# A nanobody against a bacterial anti-sigma factor antagonist

The starting design is a 119-residue nanobody that lays its three CDR loops and part of its framework against a largely helical face of a bacterial anti-sigma factor antagonist.

Target sequence: MDFESTSERILVLGIKELTSANAAAVKDDVRRCIRPGHRALDIDMSDVRILDSSGLGTLIALHKVMCQQNGLVRIMNPTPIVEQVLELTRLHRLLEITRQ

Starting design: QVQLQESGGGLVQPGGSLRLSCAASGFTSGVLLQYWVRQAPEKGLEWVSTILQAVGFSYYKDSVKGRFTVSRDNAKNTLYLQMNSLKPEDAAQYYCATLILNRGLTEYRGQGTQVTVSS

A model of the two together, with the target as the first chain:
Amino acid sequence: MDFESTSERILVLGIKELTSANAAAVKDDVRRCIRPGHRALDIDMSDVRILDSSGLGTLIALHKVMCQQNGLVRIMNPTPIVEQVLELTRLHRLLEITRQ
Amino acid sequence: QVQLQESGGGLVQPGGSLRLSCAASGFTSGVLLQYWVRQAPEKGLEWVSTILQAVGFSYYKDSVKGRFTVSRDNAKNTLYLQMNSLKPEDAAQYYCATLILNRGLTEYRGQGTQVTVSS
Repeated sequence: MDFESTSERILVLGIKELTSANAAAVKDDVRRCIRPGHRALDIDMSDVRILDSSGLGTLIALHKVMCQQNGLVRIMNPTPIVEQVLELTRLHRLLEITRQ
Repeated sequence: QVQLQESGGGLVQPGGSLRLSCAASGFTSGVLLQYWVRQAPEKGLEWVSTILQAVGFSYYKDSVKGRFTVSRDNAKNTLYLQMNSLKPEDAAQYYCATLILNRGLTEYRGQGTQVTVSS
């Protein structure tokens, strides 16, 4: 898992899964990299094939952190399965989906 | 195989309360979350509420916030929807649903239970 940061944006790269095996660690590592000036947390999910309820919980927790500083979380390039999960659950109302 | 059975519907006056139950069996693994949807006559399905029990998070359609509460009893494997301050526009067939991701994404939905709101 890698990070790219500007004064206003943080990009999370290299996530292969987001499950009970790693969801808490991903949450903690990303939170440590968030600064008060960040307005966008972008998460590249193009390689995420496995997602469970713990992974969804991590996305919600990061959304709450970004909302507290008037920012947002953007889910970049979700796989078809991840996109369907976000749409069926209405989490796309909380998390912005983007494609590059 | 997943089986969902809703109950607790009925006739209630405006301002009244009902608690819907959704008993679940056959779950083994891959459950992502559970939710309630509803359908009024000649209308499409309308999402009502979702629960991510694993992280204690629930969220609601705006029109039911503060009136409806979704919850789960893990020991009984039962999902609940407490509906307070019911309005005529809440009258519908209510379905519980479970979203499972194993080899693919599958939605299971029960047969529904009818809620009627009238004087």

Numbering is sequential along each chain and follows no antibody scheme. CDR1 meets target Asp52, Val85 and Thr89, CDR2 stretches from target Leu56 to Leu94, and CDR3 rests on target Ile81, Gln84 and Val85. In the framework, Trp47 lies against target Arg90 and Asp62 forms a salt bridge with target Arg93.

All structures and binding outcomes here are computed by a model, not measured. Each step mutates the running best, and its mutations are carried forward only if they improve on it.

## The three loops on the helical face

The first step, Y59F, removes the hydroxyl from a CDR2 tyrosine that hydrogen-bonds to the backbone of target Thr89 and touches Thr89, Arg90 and Leu91. Carrying Y59F, the binder is predicted to be severely impaired in binding. No reliable pose emerges. The ring may need its hydrogen bond to sit well here.

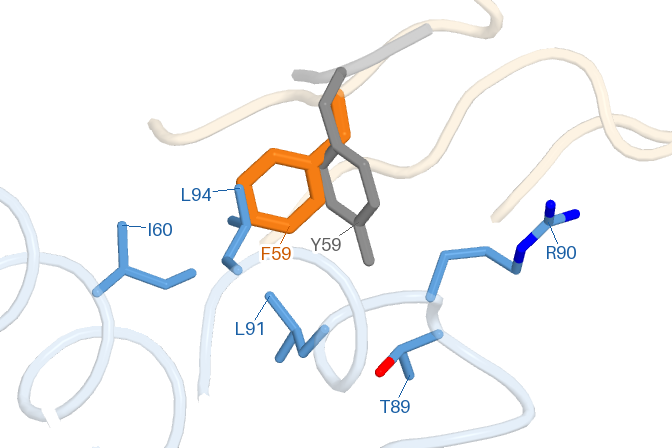
Y59F near target Thr89, Arg90 and Leu91, with the old side chain gray, the new one orange and target residues blue. Each close-up shows one of several predicted models, with close polar atoms joined by dashes; a bond that most other predictions lack is treated as absent in the text.

L32M replaces a CDR1 leucine lying against target Asp52 and Val85. The modelled complex holds about as tightly as the running best, so leucine stays. Methionine finds no lasting partner, and binder Leu101 leaves target Ile81, which suggests that these contacts contribute little at this stage.

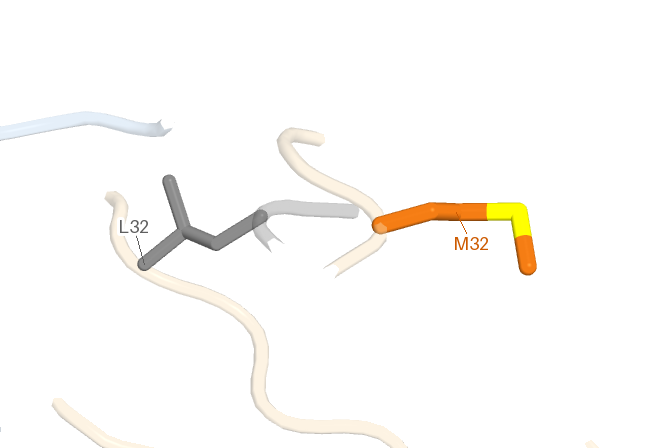
L32M, with the old binder laid onto the new pose and no target residue near enough to draw.

In CDR3, L99I alters a leucine that grazes target Leu88 and Thr89, while L101Y alters the one on Ile81. The variant loses much of its predicted affinity and cannot be placed with confidence. Tyrosine may be too bulky, though either mutation could be responsible.

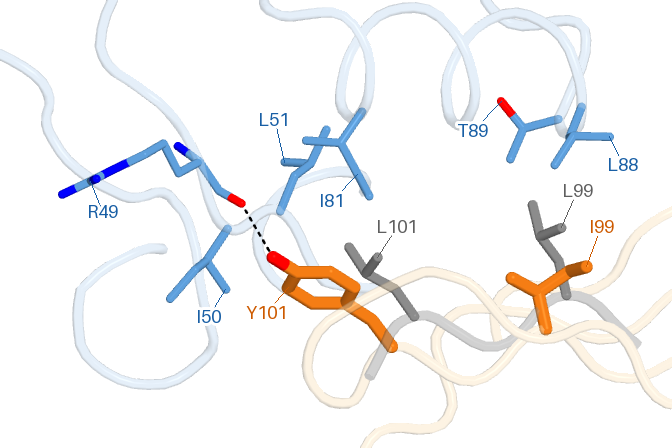
L99I and L101Y with target Arg49, Leu51, Ile81, Leu88 and Thr89.

Y59L and M101's introduction by L101M together replace the tyrosine bonded to target Thr89 and the leucine on Ile81. After both, the binder is expected to show a large gain in affinity, and it becomes the running best. Leu59 touches target Arg90 and Leu94, and Met101 keeps Ile81. Binder Phe57 leaves target Lys64, and the Asp62 salt bridge opens. Better nonpolar fit may explain the gain, but neither mutation can be credited alone.

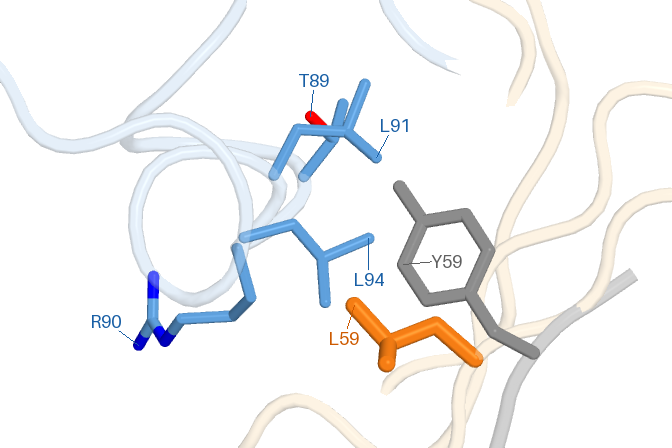
Y59L beside target Thr89, Arg90, Leu91 and Leu94.

V55G strips away the CDR2 side chain covering target Gly57, and L59Y restores tyrosine where leucine meets Arg90 and Leu94. With this pair, computed binding is far weaker than in the running best. Tyr59 regains its hydrogen bond to target Thr89, but binder Thr50 loses its own, and Gly55 makes no stable contact. Competition around Thr89 or a more flexible loop could account for the loss.

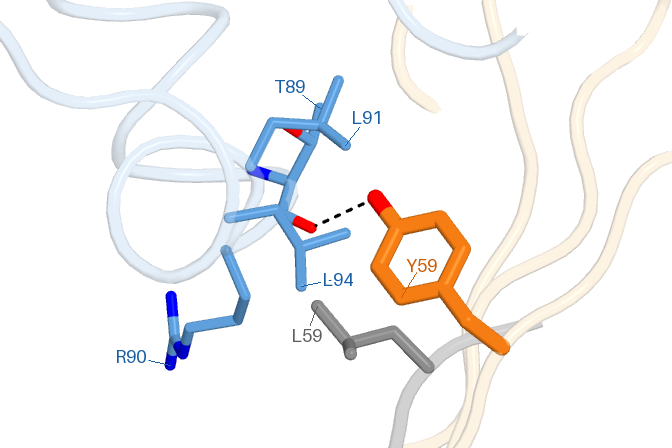
L59Y beside target Thr89, Arg90, Leu91 and Leu94.

## The patch around target Leu56, Ile60 and Leu94

L32I and L52I change two binder leucines, the first touching target Asp52, Leu56 and Val85, the second Ser53 and Leu56. The complex is predicted to bind much less tightly. Ile32 only skims the surface, Ile52 keeps just Leu56, and binder Tyr35 leaves target Thr89. Isoleucine branches closer to the backbone than leucine, so shape is the likely problem.

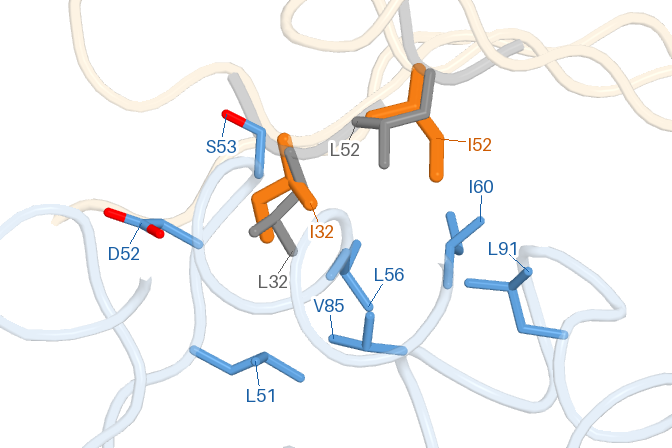
L32I and L52I with target Asp52, Ser53, Leu56 and Val85.

L33I makes the same exchange at a CDR1 residue resting on target Thr89. This variant gains predicted affinity and becomes the running best. Ile33 holds Thr89 and also reaches Leu56, so here the earlier branch seems to fit between two target helices.

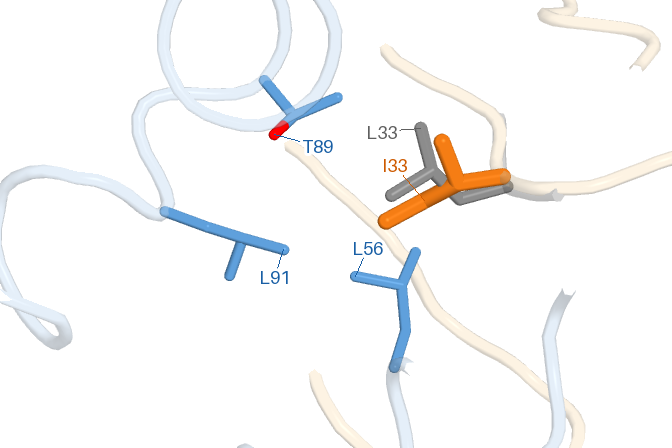
L33I among target Leu56, Thr89 and Leu91.

F57M replaces the CDR2 ring that covers target Ile60, Leu91 and Leu94. After this mutation, the binder shows a large computed loss in affinity and has no dependable pose. A slender, flexible chain probably cannot cover this hydrophobic patch as a broad ring does.

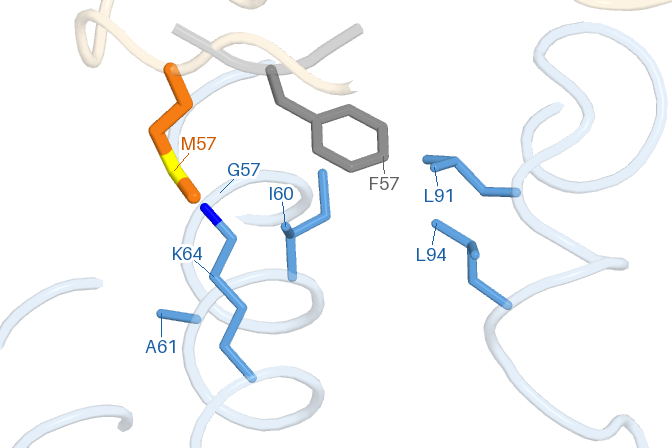
F57M near target Ile60, Lys64, Leu91 and Leu94.

L59F puts a ring where leucine meets target Arg90 and Leu94, and T106H changes a CDR3 residue with no regular target contact. Carrying both, the binder is impaired in predicted binding. Phe59 keeps the same partners and His106 gains none, so the contacts do not explain the decline.

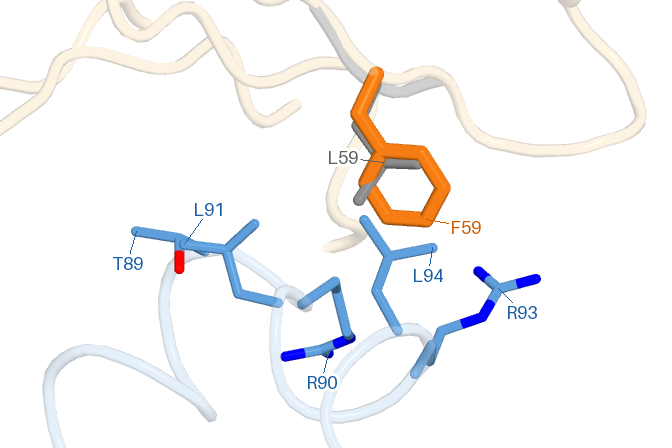
L59F near target Arg90, Arg93 and Leu94.

L52I now comes alone, at a CDR2 leucine touching target Ser53, Leu56 and Ile60. The modelled complex binds far less tightly than the running best. Ile52 merely brushes Ile60 and Leu91, and binder Ile33, Tyr35 and Leu99 each lose a contact. The shape of Leu52 appears to help seat all three loops.

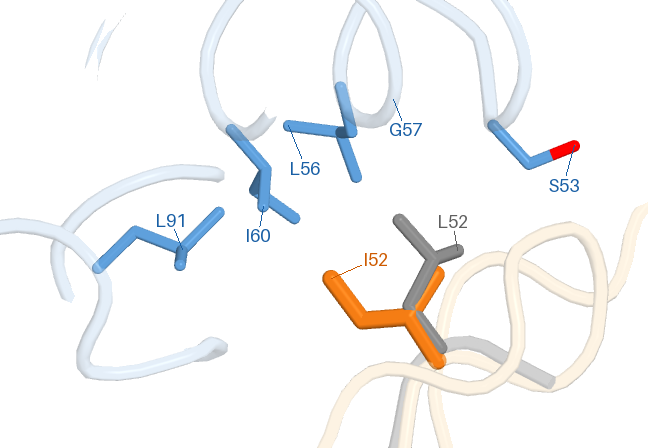
L52I with target Ser53, Leu56, Ile60 and Leu91.

## Around target Leu88 and Thr89

L59F returns with L99F, replacing the leucine on target Arg90 and Leu94 and the one now on Val85 and Leu88. The variant's predicted affinity falls steeply, and its placement is uncertain. Since L59F did less harm alongside T106H, crowding by Phe99 plausibly adds to the cost.

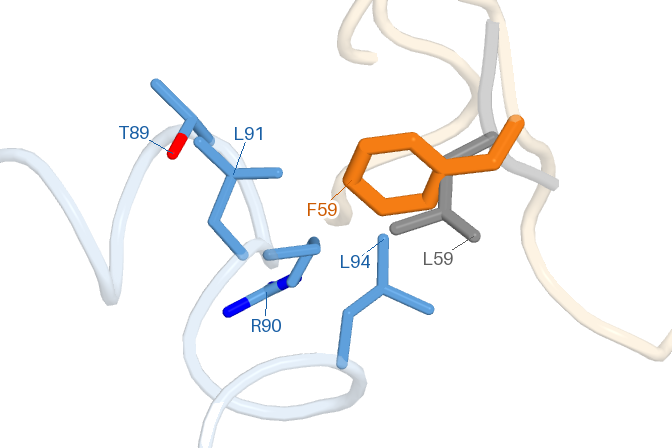
L59F beside target Thr89, Arg90, Leu91 and Leu94.

I33L reverts the residue spanning target Leu56 and Thr89, while T50S removes a methyl group from a CDR2 threonine that touches Thr89 and hydrogen-bonds to its backbone. After these mutations, a large loss in affinity is expected. Leu33 no longer reaches Leu56, and Ser50 loses the hydrogen bond. Undoing L33I probably explains part of this, and the threonine methyl may also help orient its hydroxyl.

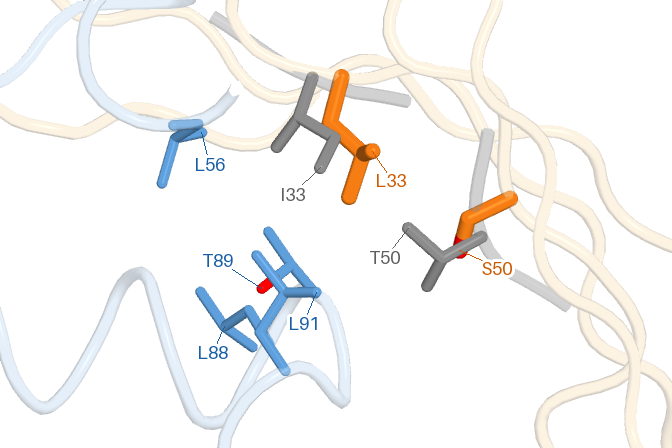
I33L and T50S with target Leu56, Leu88, Thr89 and Leu91.

I33A shortens that same spanning residue, and T106H again changes a position without a steady partner. Carrying the two, the binder is essentially unchanged in predicted binding, and neither is kept. Ala33 hardly reaches Thr89, but binder Leu52, Val55 and Phe57 pick up target Leu91, Ile60 and Lys64, respectively, as other contacts lapse. This shift in CDR2 may compensate for the smaller side chain.

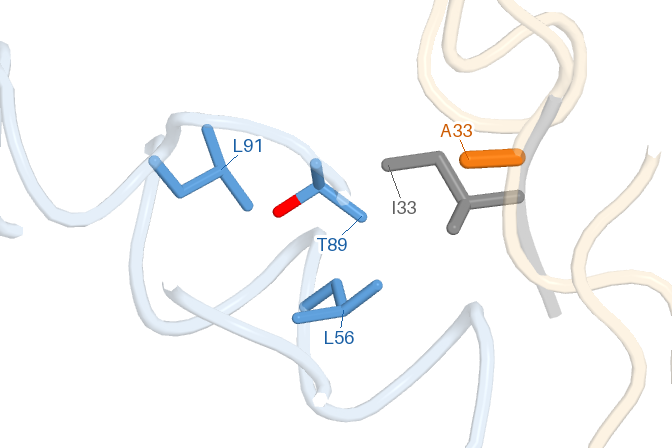
I33A among target Leu56, Thr89 and Leu91.

Y35E puts a charge where a CDR1 tyrosine meets target Thr89, and L105T shrinks a CDR3 leucine lying on Gln84 and Val85. The variant loses heavily in computed affinity, with no trustworthy pose. Both mutations bring more polar groups to a mostly nonpolar surface, where shedding water is likely to be costly.

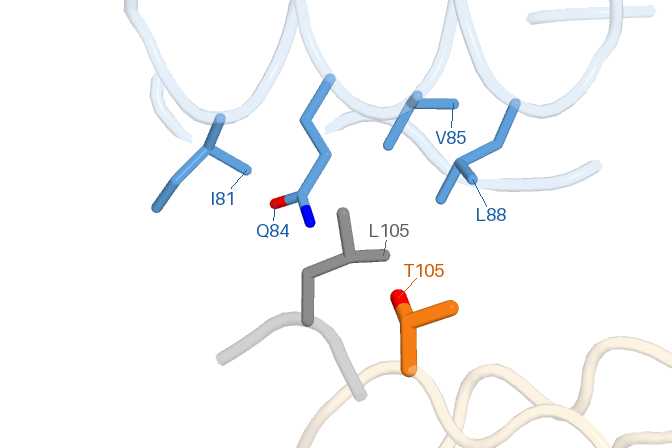
L105T near target Ile81, Gln84, Val85 and Leu88.

## The polar edge at target Asp52 to Ser54

V31H and Y35M change two CDR1 residues, a valine that just grazes target Ser53 and the tyrosine on Thr89. The complex is predicted to bind more tightly, and this variant becomes the running best. His31 lies against target Ser20 and Asp52, hydrogen-bonds to Ser54, and uses its backbone to bond with Ser53. Met35 touches Leu88 and Thr89, while binder Met101 gains Val48 and a backbone hydrogen bond with Leu51. The polar network and the added packing could both contribute.

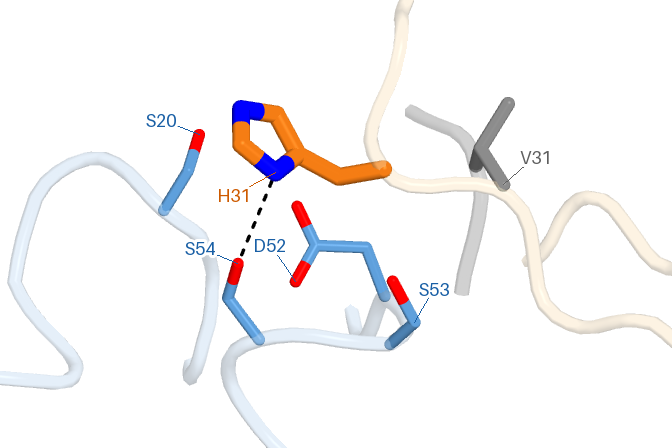
V31H with target Ser20, Asp52, Ser53 and Ser54, the old binder laid onto the new pose.

H31M removes the imidazole bonded to target Ser54, and V55N makes the residue over Gly57 polar. After both, the binder is expected to show rough parity in affinity, so the running best stands. Met31 keeps Asp52 and the backbone bonds to Ser53 but loses Ser20 and Ser54, and Asn55 scarcely meets Gly57. New contacts from binder Ala54 to target Ser53 and Ser54 may offset these losses.

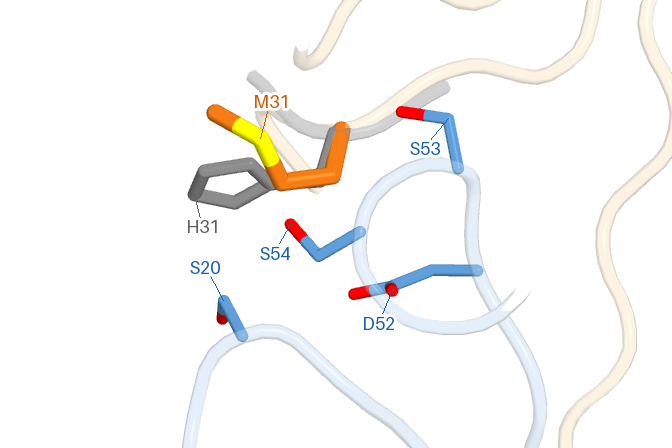
H31M with target Ser20, Asp52, Ser53 and Ser54.

I33R replaces an isoleucine now against target Asp52, Ser53 and Leu56, while M101I replaces a methionine nestled among Val48, Arg49, Leu51, Ile81, Val82 and Val85. With these, the binder is greatly impaired in predicted binding and finds no convincing pose. A buried charge at position 33 or a shorter, branched chain at 101 could each be the cause.

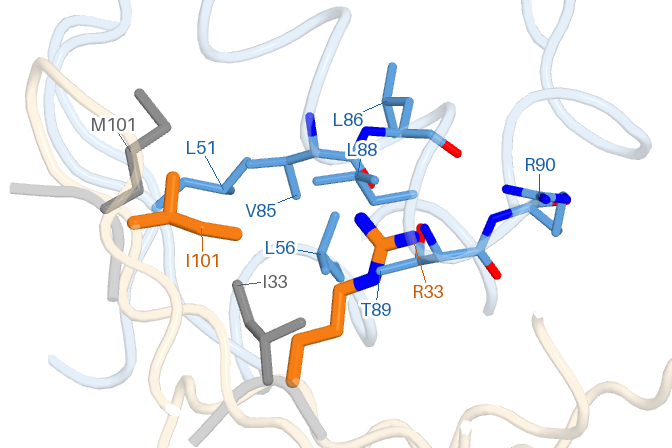
I33R and M101I laid onto the earlier design's pose, near target Leu51, Leu56, Val85 and Thr89.

H31I alone replaces the histidine that engages target Ser20, Asp52, Ser53 and Ser54. The variant loses predicted affinity. Ile31 makes only glancing contact with Ser53, the hydrogen bonds there vanish, and binder Met35, Leu52 and Met101 each lose a partner. Valine sat similarly, whereas methionine kept the backbone bonds, so branching near the backbone may obstruct them.

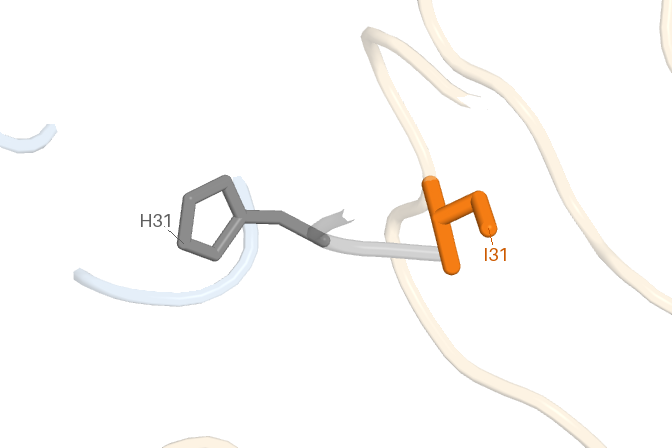
H31I, with the old binder laid onto the new pose and no target residue within drawing range.

## The whole interface

The best design overall carries V31H, L33I, Y35M, Y59L and L101M. It is predicted to bind far better than the start, with a confidently modelled interface.

Final design: QVQLQESGGGLVQPGGSLRLSCAASGFTSGHLIQMWVRQAPEKGLEWVSTILQAVGFSLYKDSVKGRFTVSRDNAKNTLYLQMNSLKPEDAAQYYCATLIMNRGLTEYRGQGTQVTVSS

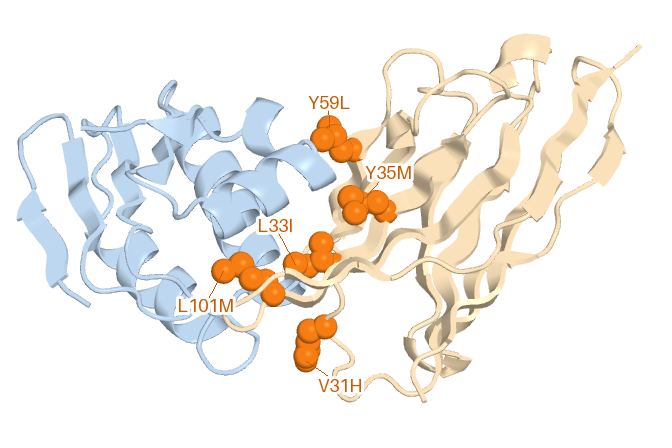
The final complex, with the target pale blue, the binder pale orange and the side chains that differ from the start as orange spheres.

The predictions favor a closely fitted nonpolar center. Binder Leu52 and Phe57 cover the patch formed by target Leu56, Ile60, Leu91 and Leu94, and even a conservative change at either is very costly. Isoleucine is preferred to leucine at binder position 33, although alanine is tolerated alongside T106H. With support only from paired mutations, the predictions also favor methionine at 35 and 101, leucine at 59, 99 and 105, and Thr50 bonded to the backbone of target Thr89.

At the edge, they favor backbone hydrogen bonds from binder positions 31 and 101 to target Ser53 and Leu51, with histidine, or perhaps methionine, at 31. They disfavor isoleucine at 31 and 52 and, less certainly, aromatic rings at 59, 99 and 101 and charges at 33 and 35.